# Minibinder recognition of a HicB-like antitoxin

The target was the HicB-like antitoxin of toxin-antitoxin system domain-containing protein, from bacteria.

Target sequence: MPKYVYPAIFDPNEHGGYTVTFPDLPGCVTEGDTLDEALKMAAEAMALHLYGMEEDGDEIPVPSNPVEVKLPEDASPGAFVTLIQARTEPIRDETQNRAIKKTLTIPKWLNDAAEKEGINFSQVLQYALKEQLGFVDKHFFNRYMMD

Starting binder sequence: DLLEELLDLLEFAATSKDREEKREAAKEIKDILKEMSDQPTDEGQQRIFKSIEFSVKAFIRQLPRSSDDERKEIFEQLGVSLKTKKKILDKMIQ

In silico complex, binder last:
Amino acid sequence: MPKYVYPAIFDPNEHGGYTVTFPDLPGCVTEGDTLDEALKMAAEAMALHLYGMEEDGDEIPVPSNPVEVKLPEDASPGAFVTLIQARTEPIRDETQNRAIKKTLTIPKWLNDAAEKEGINFSQVLQYALKEQLGFVDKHFFNRYMMD
Amino acid sequence: DLLEELLDLLEFAATSKDREEKREAAKEIKDILKEMSDQPTDEGQQRIFKSIEFSVKAFIRQLPRSSDDERKEIFEQLGVSLKTKKKILDKMIQ
């Protein structure tokens, strides 16, 4: 499952934020009104762009060396290059969010205890898998019950 | 189709030489984005729409600073990117 890392150009705008472009991914452009927002939007934009390329069977560009990336001549003062990292599998999984059946075997004592407590097996299994895969925010879980 | 209408307005804004026409197009673009914002129903869909919105905003902010040749190339690349994001969003809506 690929993790992508590409250089991005962060160009300050008049509102204290940044416009973000990717030298290796033409048409992948975004912004943020703060550095933190720009970083988040850059990762999302890159993931969507690369997912689209994967789905279309396009050749994935080799990332440029960030040291060799040149800022545009019209870049604002304070523009800089940084690396953005993203994965495409969460997007693929969301577009394929179709429930499938899994047949499992568990010890009888555990099944009986869980049924007695009214535990939703599907929700517990999904939470456990997401946790092992690194998709679960522990603060989110502590504040909100899984349905 | 709101995306096709959005793309037409972005092309018009990119190619118009009349500042008032560009300003009016930018206003219509904002209205279309607001109307599109009603379609996403969960956090995943909302994130993709937000990415579309921010790409459009970034493009609009670059228009005063770009040459005519640069604007045309950037618009064509943006158009492909926006269509891809919308396709992903539509698949999520089922």

Nothing was measured experimentally: all structures and effects on binding are computational predictions.

## The target's acidic patches and L48 surface

The first mutant combined the binder replacements I48L, K57A and K91E, and predicted affinity fell sharply relative to the starting design, the initial baseline. Binder I48 had rested against target L48, while K57 and K91 had formed salt bridges with target E31 and E55, respectively. Removing one positive charge and reversing another beside acidic residues was a plausible cause. However, the mutant could not be placed reliably on the target, and the effects of its replacements could not be separated.

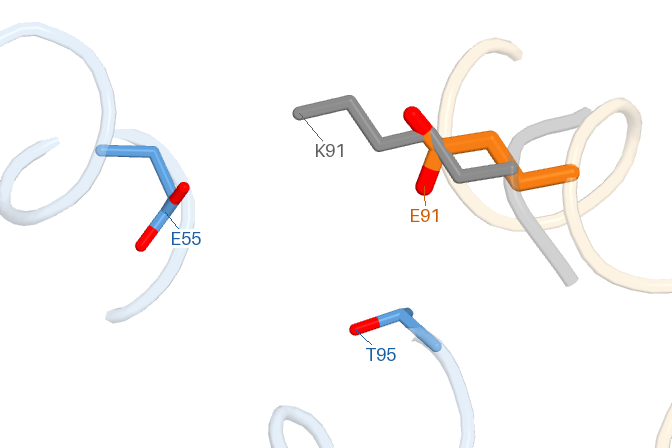
Binder K91E near target E55 and T95, with the old side chain in gray, the new one in orange and target residues in blue. The close-ups each come from a single predicted structure, whose polar contacts are dashed; only those that persist from model to model count as bonds in the text.

With R65Q, I88F and M92A together, predicted binding was much weaker. In the baseline, R65 on helix 3 hydrogen-bonded to the backbone of target D74. On helix 4, I88 lay against target L48 and Y51, and M92 against target E94 and T95. A phenyl ring might have crowded its site, and alanine offered little packing surface, but the mutant's position was too uncertain to show either effect.

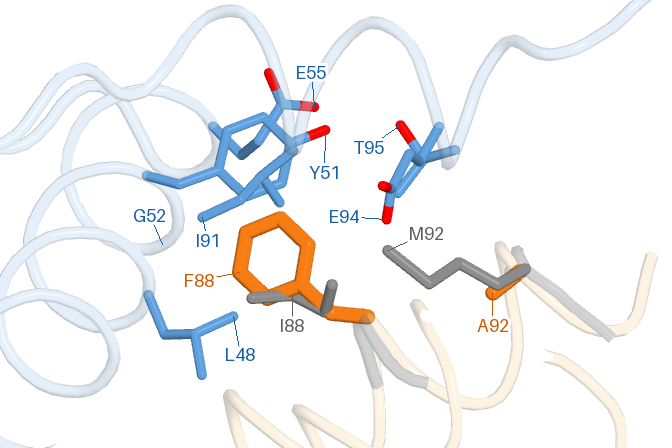
Binder I88F and M92A, overlaid on the earlier design's pose, with target L48, Y51, E94 and T95.

The single replacement A58D caused a large fall in predicted affinity. The small methyl group of A58, on helix 3, had fitted against target T30 and E31. No dependable binding arrangement emerged for the mutant, but aspartate probably brought both extra bulk and a repelling charge next to that glutamate.

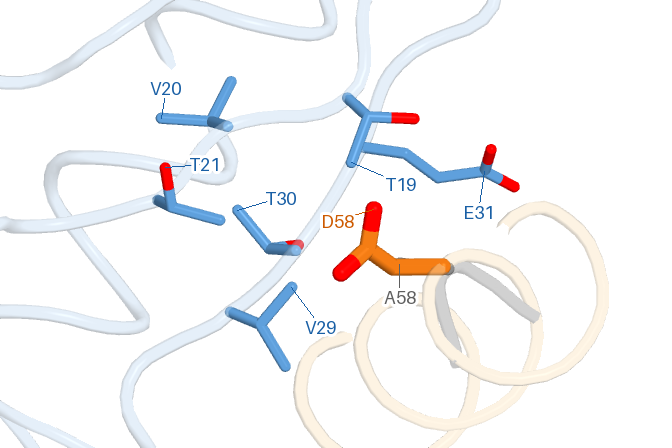
Binder A58D, overlaid on the earlier design's pose, with target V29, T30 and E31.

For K85I, on helix 4, predicted binding was far weaker. Lysine has a long hydrocarbon stem, and K85 had packed against target L48. Isoleucine could also suit a leucine neighbor, so this contact did not explain the loss, and the modelled complex was too uncertain to help. A short, branched side chain may have been the wrong shape.

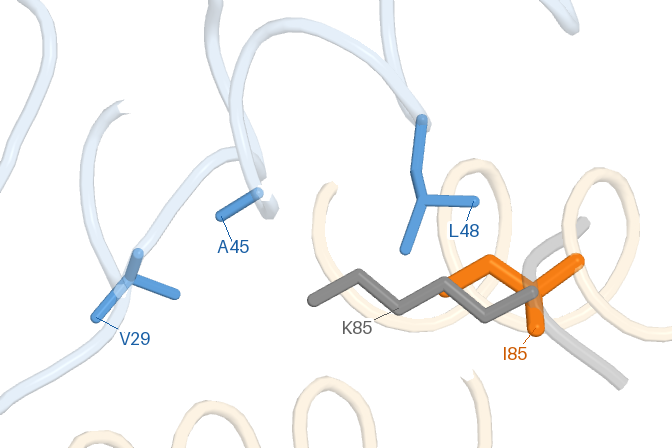
Binder K85I with target V29, A45 and L48.

Predicted affinity rose with F54K. The phenylalanine, on helix 3, had lain against target E31, E37 and M41, a largely acidic setting for a nonpolar ring. Lysine kept the packing with E31 and M41 and added salt bridges to target E31, D33 and E37. It apparently served both aspects of the site, with a stem for packing and a positive tip for the carboxylates. This mutant became the baseline.

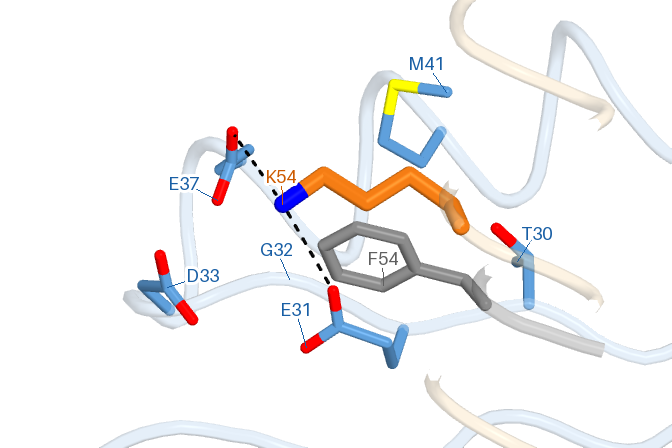
Binder F54K with target E31, D33, E37 and M41.

## The target's G27 loop and H49 helix

S81F, on helix 4, made predicted binding much weaker. Serine had sat against target G27 and hydrogen-bonded to its backbone. Phenylalanine still touched G27 and reached target C28, A45 and H49, while binder Q77 gained a hydrogen bond to the G27 backbone. The broader contact evidently did not compensate for exchanging a small polar group for a large ring, and S81 was kept.

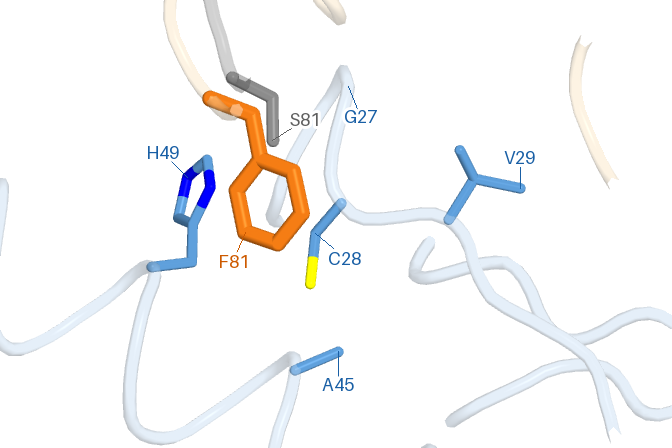
Binder S81F with target G27, C28, A45 and H49.

The T84Y mutant had stronger predicted binding. Threonine, about a turn further along helix 4, had only grazed target L48 and G52. Tyrosine spread across target H49, G52, M53 and D56 and hydrogen-bonded to target D58. Elsewhere, binder S81 gained a hydrogen bond to target H49, I88 met target I91, and the M92 backbone hydrogen-bonded to target R98. The ring probably covered an underused surface, left open by the absence of a side chain at G52, while its hydroxyl suited the acidic rim. T84Y joined F54K in the baseline.

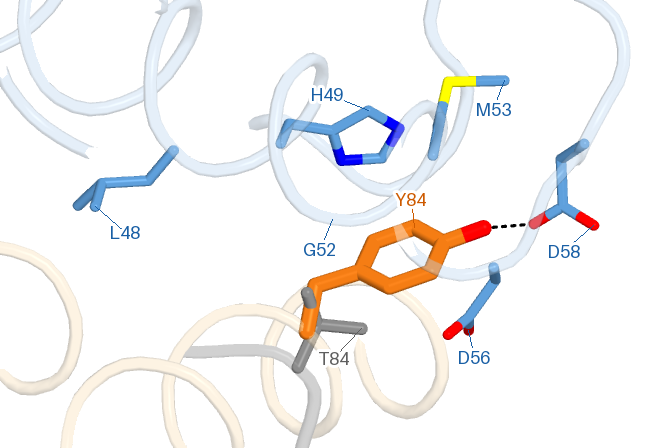
Binder T84Y with target H49, G52, M53, D56 and D58.

Predicted affinity was essentially unchanged by S55G. The serine, on helix 3, had packed against target V29 and hydrogen-bonded to its backbone. Glycine made only marginal contact there, while binder R47 gained packing with target E44. Either the serine contributed little or its loss was offset, and the baseline was retained.

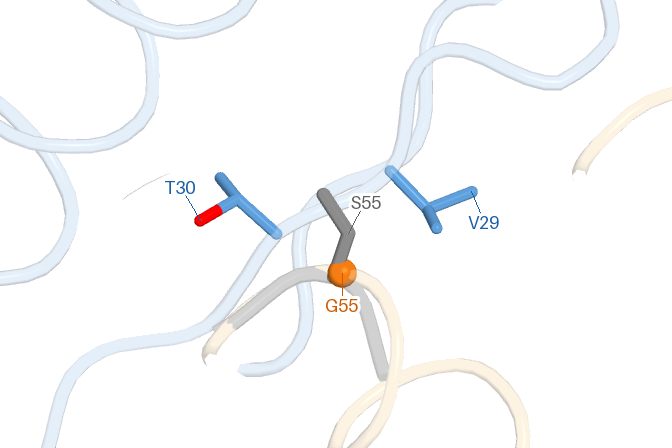
Binder S55G with target V29 and T30.

S81F was next tested in the presence of Y84, and predicted affinity dropped steeply. In this baseline the serine hydrogen-bonded to both the backbone of target G27 and target H49. Phenylalanine packed against target G27, C28 and H49 but could supply neither bond, and the link from the binder's M92 backbone to target R98 also disappeared.

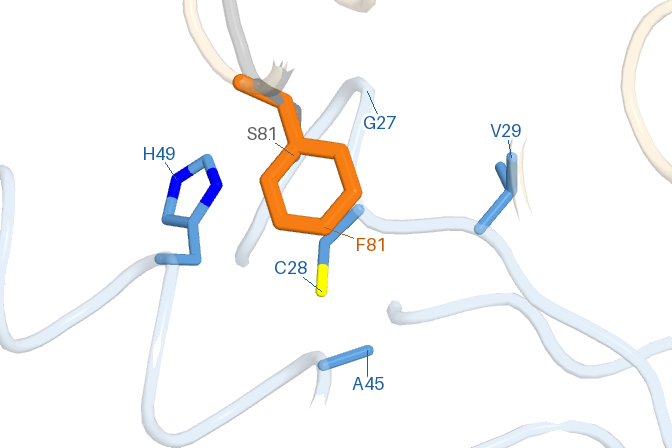
Binder S81F with target G27, C28 and H49.

Combining D42E, Q77K and I88V left predicted binding about the same. Binder D42, in a loop, had formed a salt bridge with target R98, whereas glutamate found no lasting partner. K77 touched target P26 as glutamine had, and V88 preserved the packing with target L48, Y51 and I91. Binder R47 and K85 gained packing on target E44 and A45, respectively, while Y84 lost target D56 and M92 lost its bond to R98. These shifts may have balanced, and none of the replacements was carried forward.

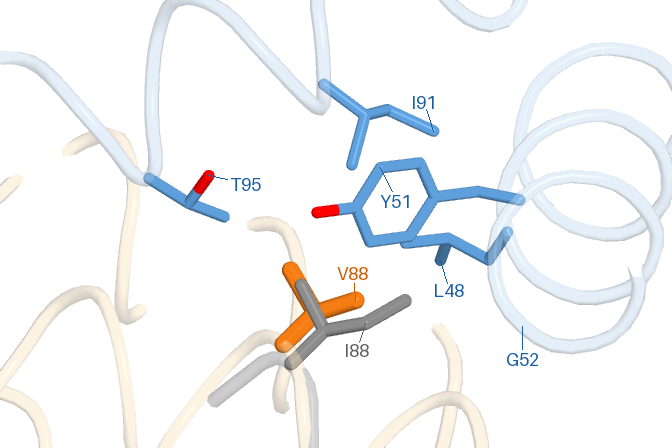
Binder I88V with target L48, Y51 and I91.

A mutant carrying S51W, L78Y and Y84N showed far weaker predicted binding. Binder positions 51 and 78 had made only glancing contacts; W51 now packed against target A45 and L48, and Y78 against target G27 and V29. Asparagine, however, gave up the tyrosine's broad contact and hydrogen bond, merely brushing target D56. A salt bridge appeared between binder E43 and target K130, but binder R47, I88 and M92 each lost an interaction. Given the isolated T84Y result, removing the tyrosine probably contributed, although the new rings may also have disturbed the fit.

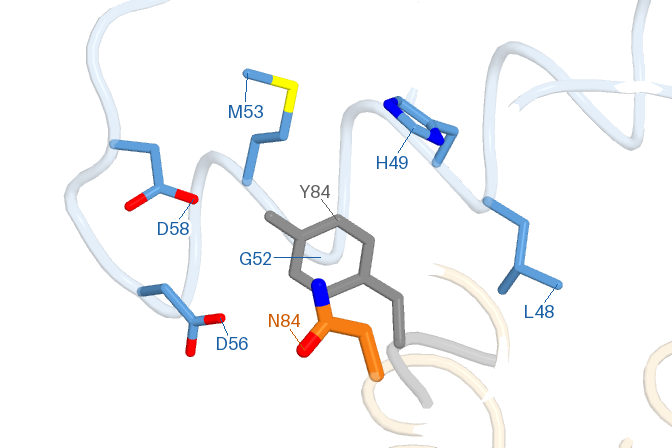
Binder Y84N with target H49, G52, M53, D56 and D58.

## The target's E55 and D56 edge and neighboring surfaces

When R65K, Q77H and K87R were introduced together, predicted affinity rose. K65 gave up the arginine's salt bridge to target D11 and hydrogen bond to the D74 backbone, remaining only loosely near target D74 and S76. H77 kept the contact with target P26. On helix 4, R87 retained the lysine's salt bridge to target D56 and added one to E55, along with a hydrogen bond to the G52 backbone. Binder K57 also gained a bridge to target E31, while Y84 lost its packing on D56.

Arginine's broad guanidinium group can engage several acceptors at once, making K87R a plausible source of the gain, but it was never tested alone. All three replacements entered the baseline.

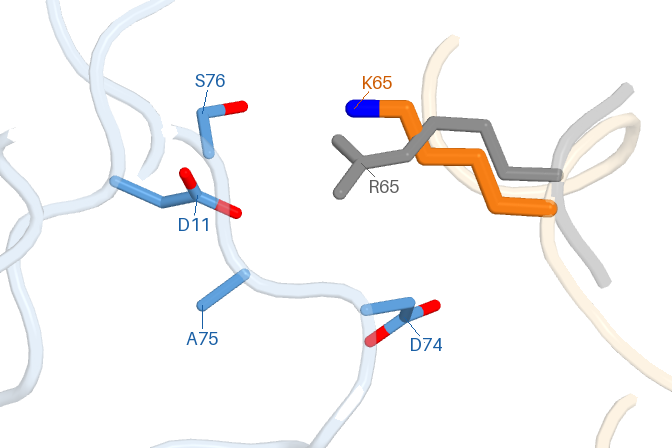
Binder R65K with target D11, D74 and S76.

K54E, A58H and R87L together produced a large fall in predicted affinity. E54 lost the lysine's bridges to target E31, D33 and E37, instead touching and hydrogen-bonding to target T30. H58 lay against target V29 rather than T30 and E31, and L87 touched target E55 and D56 without pairing with their charges. Binder K50 and S55 lost their links to target E37 and V29, respectively, although K83 and Y84 gained contacts along the edge around target D56. Charge mismatch and crowding at binder position 58 were both plausible causes.

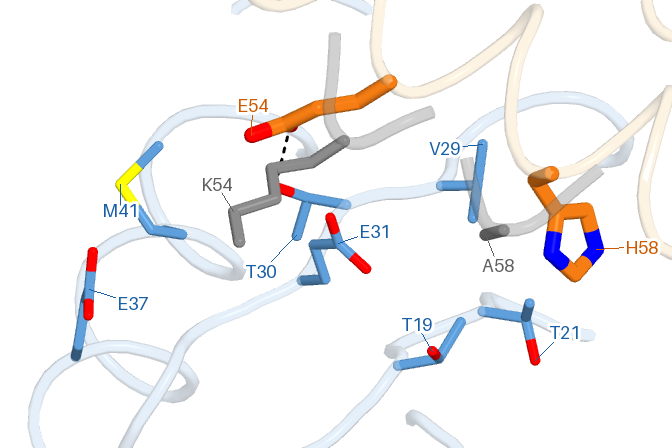
Binder K54E and A58H with target V29, T30, E31 and E37.

On the baseline containing R87, S81F made predicted binding far weaker. The serine's hydrogen bonds to target G27 and H49 were lost, and the ring lay against target L48 instead. Binder K50, K57 and R87 lost their bridges to target E37, E31 and E55, respectively, suggesting that the binder had shifted to accommodate the ring.

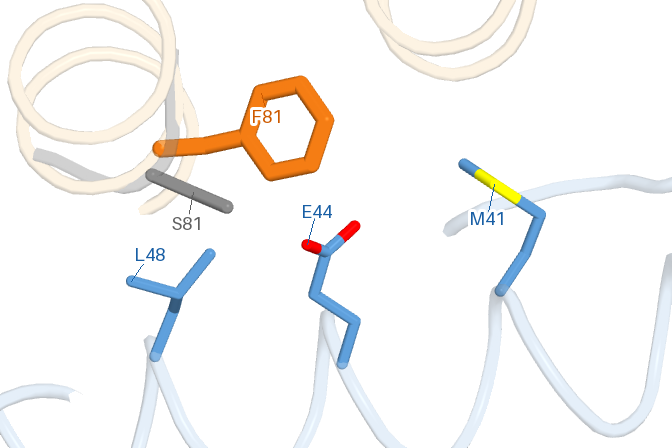
Binder S81F, with the old binder overlaid on the new pose, near target M41, E44 and L48.

Predicted affinity fell with the combination of H77W, I88L and Q94E. W77 still touched target P26, and at the binder's terminus a faint contact with target R98 became an equally faint one with target I100. L88 kept target Y51 and I91 but lost L48, as did binder I48. The bridges from binder K57 to target E31 and from R87 to target E55 also vanished. Leucine's different branching may have loosened the hydrophobic packing, though its effect was not isolated. The baseline stood.

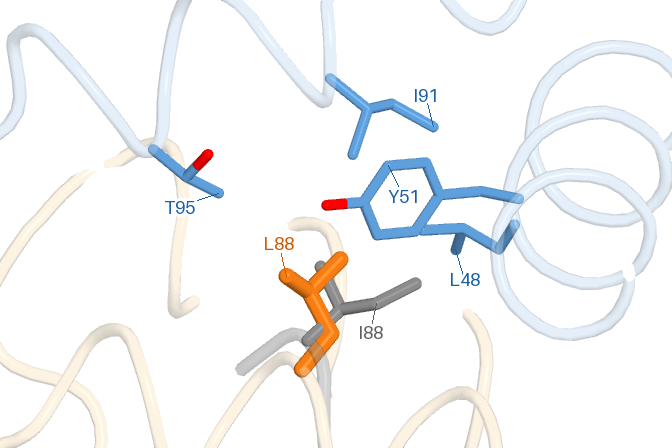
Binder I88L with target L48, Y51 and I91.

F49M made no appreciable difference to predicted binding. Although position 49 lay on helix 3, neither side chain made sustained contact with the target, which probably explained the tolerance. The replacement was not kept.

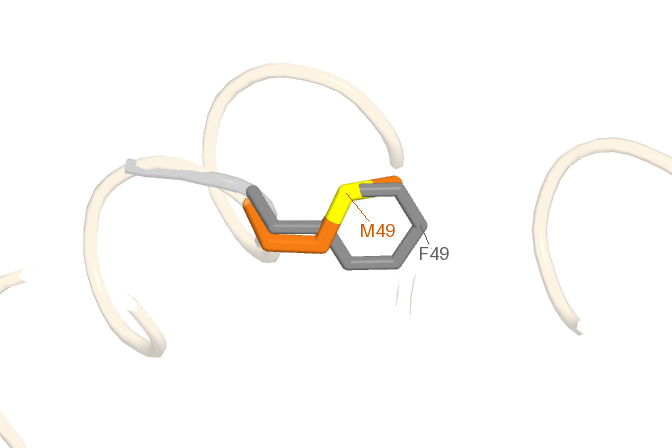
Binder F49M, with no target residue near enough to be drawn.

With K57N, predicted affinity stayed about level. Lysine had packed against target E31 and formed a salt bridge with it, whereas asparagine scarcely reached it, and binder A58 lost contact with it too. The bridge seemed dispensable, perhaps because binder K54 and R61 also paired with E31. The baseline was unchanged.

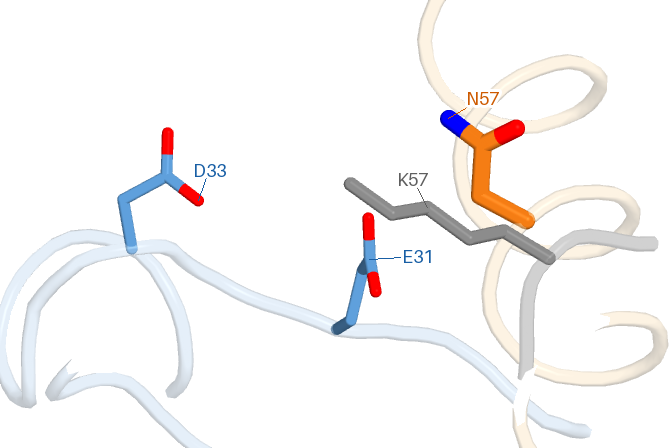
Binder K57N with target E31 and D33.

## What the target wants from a binder

The best design carried F54K, R65K, Q77H, T84Y and K87R. Its interface was modelled with confidence, and its predicted binding was much stronger than that of the starting design.

Final binder sequence: DLLEELLDLLEFAATSKDREEKREAAKEIKDILKEMSDQPTDEGQQRIFKSIEKSVKAFIRQLPKSSDDERKEIFEHLGVSLKYKKRILDKMIQ

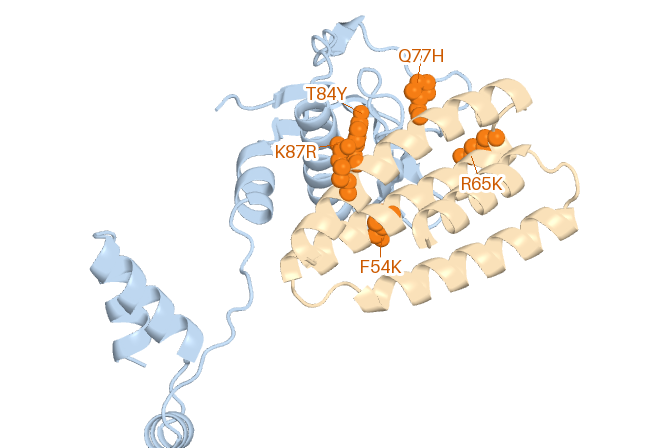
The whole final complex, with the target in pale blue, the binder in pale orange and side chains that differ from the start as orange spheres.

The predictions favored long, positively charged side chains opposite the target's acidic patches. The clearest case was binder K54, facing target E31, D33 and E37. Binder R87 and K91, facing the edge formed by target E55 and D56, fitted the same pattern, though the evidence came only from combined replacements. They also favored tyrosine at binder position 84, with its ring over target H49, G52 and M53 and its hydroxyl toward D58.

Close-fitting positions favored small side chains: serine at binder position 81, hydrogen-bonding to target G27 and H49, and alanine at 58, against target T30 and E31. Packing around target L48 came from binder I48, the stem of K85, and I88, where valine also appeared acceptable. Binder positions 49, 55 and 57 tolerated the single replacements tried. The predictions argued most directly against phenylalanine at 81, aspartate at 58 and isoleucine at 85, and more generally against placing negative charge opposite the target's carboxylates.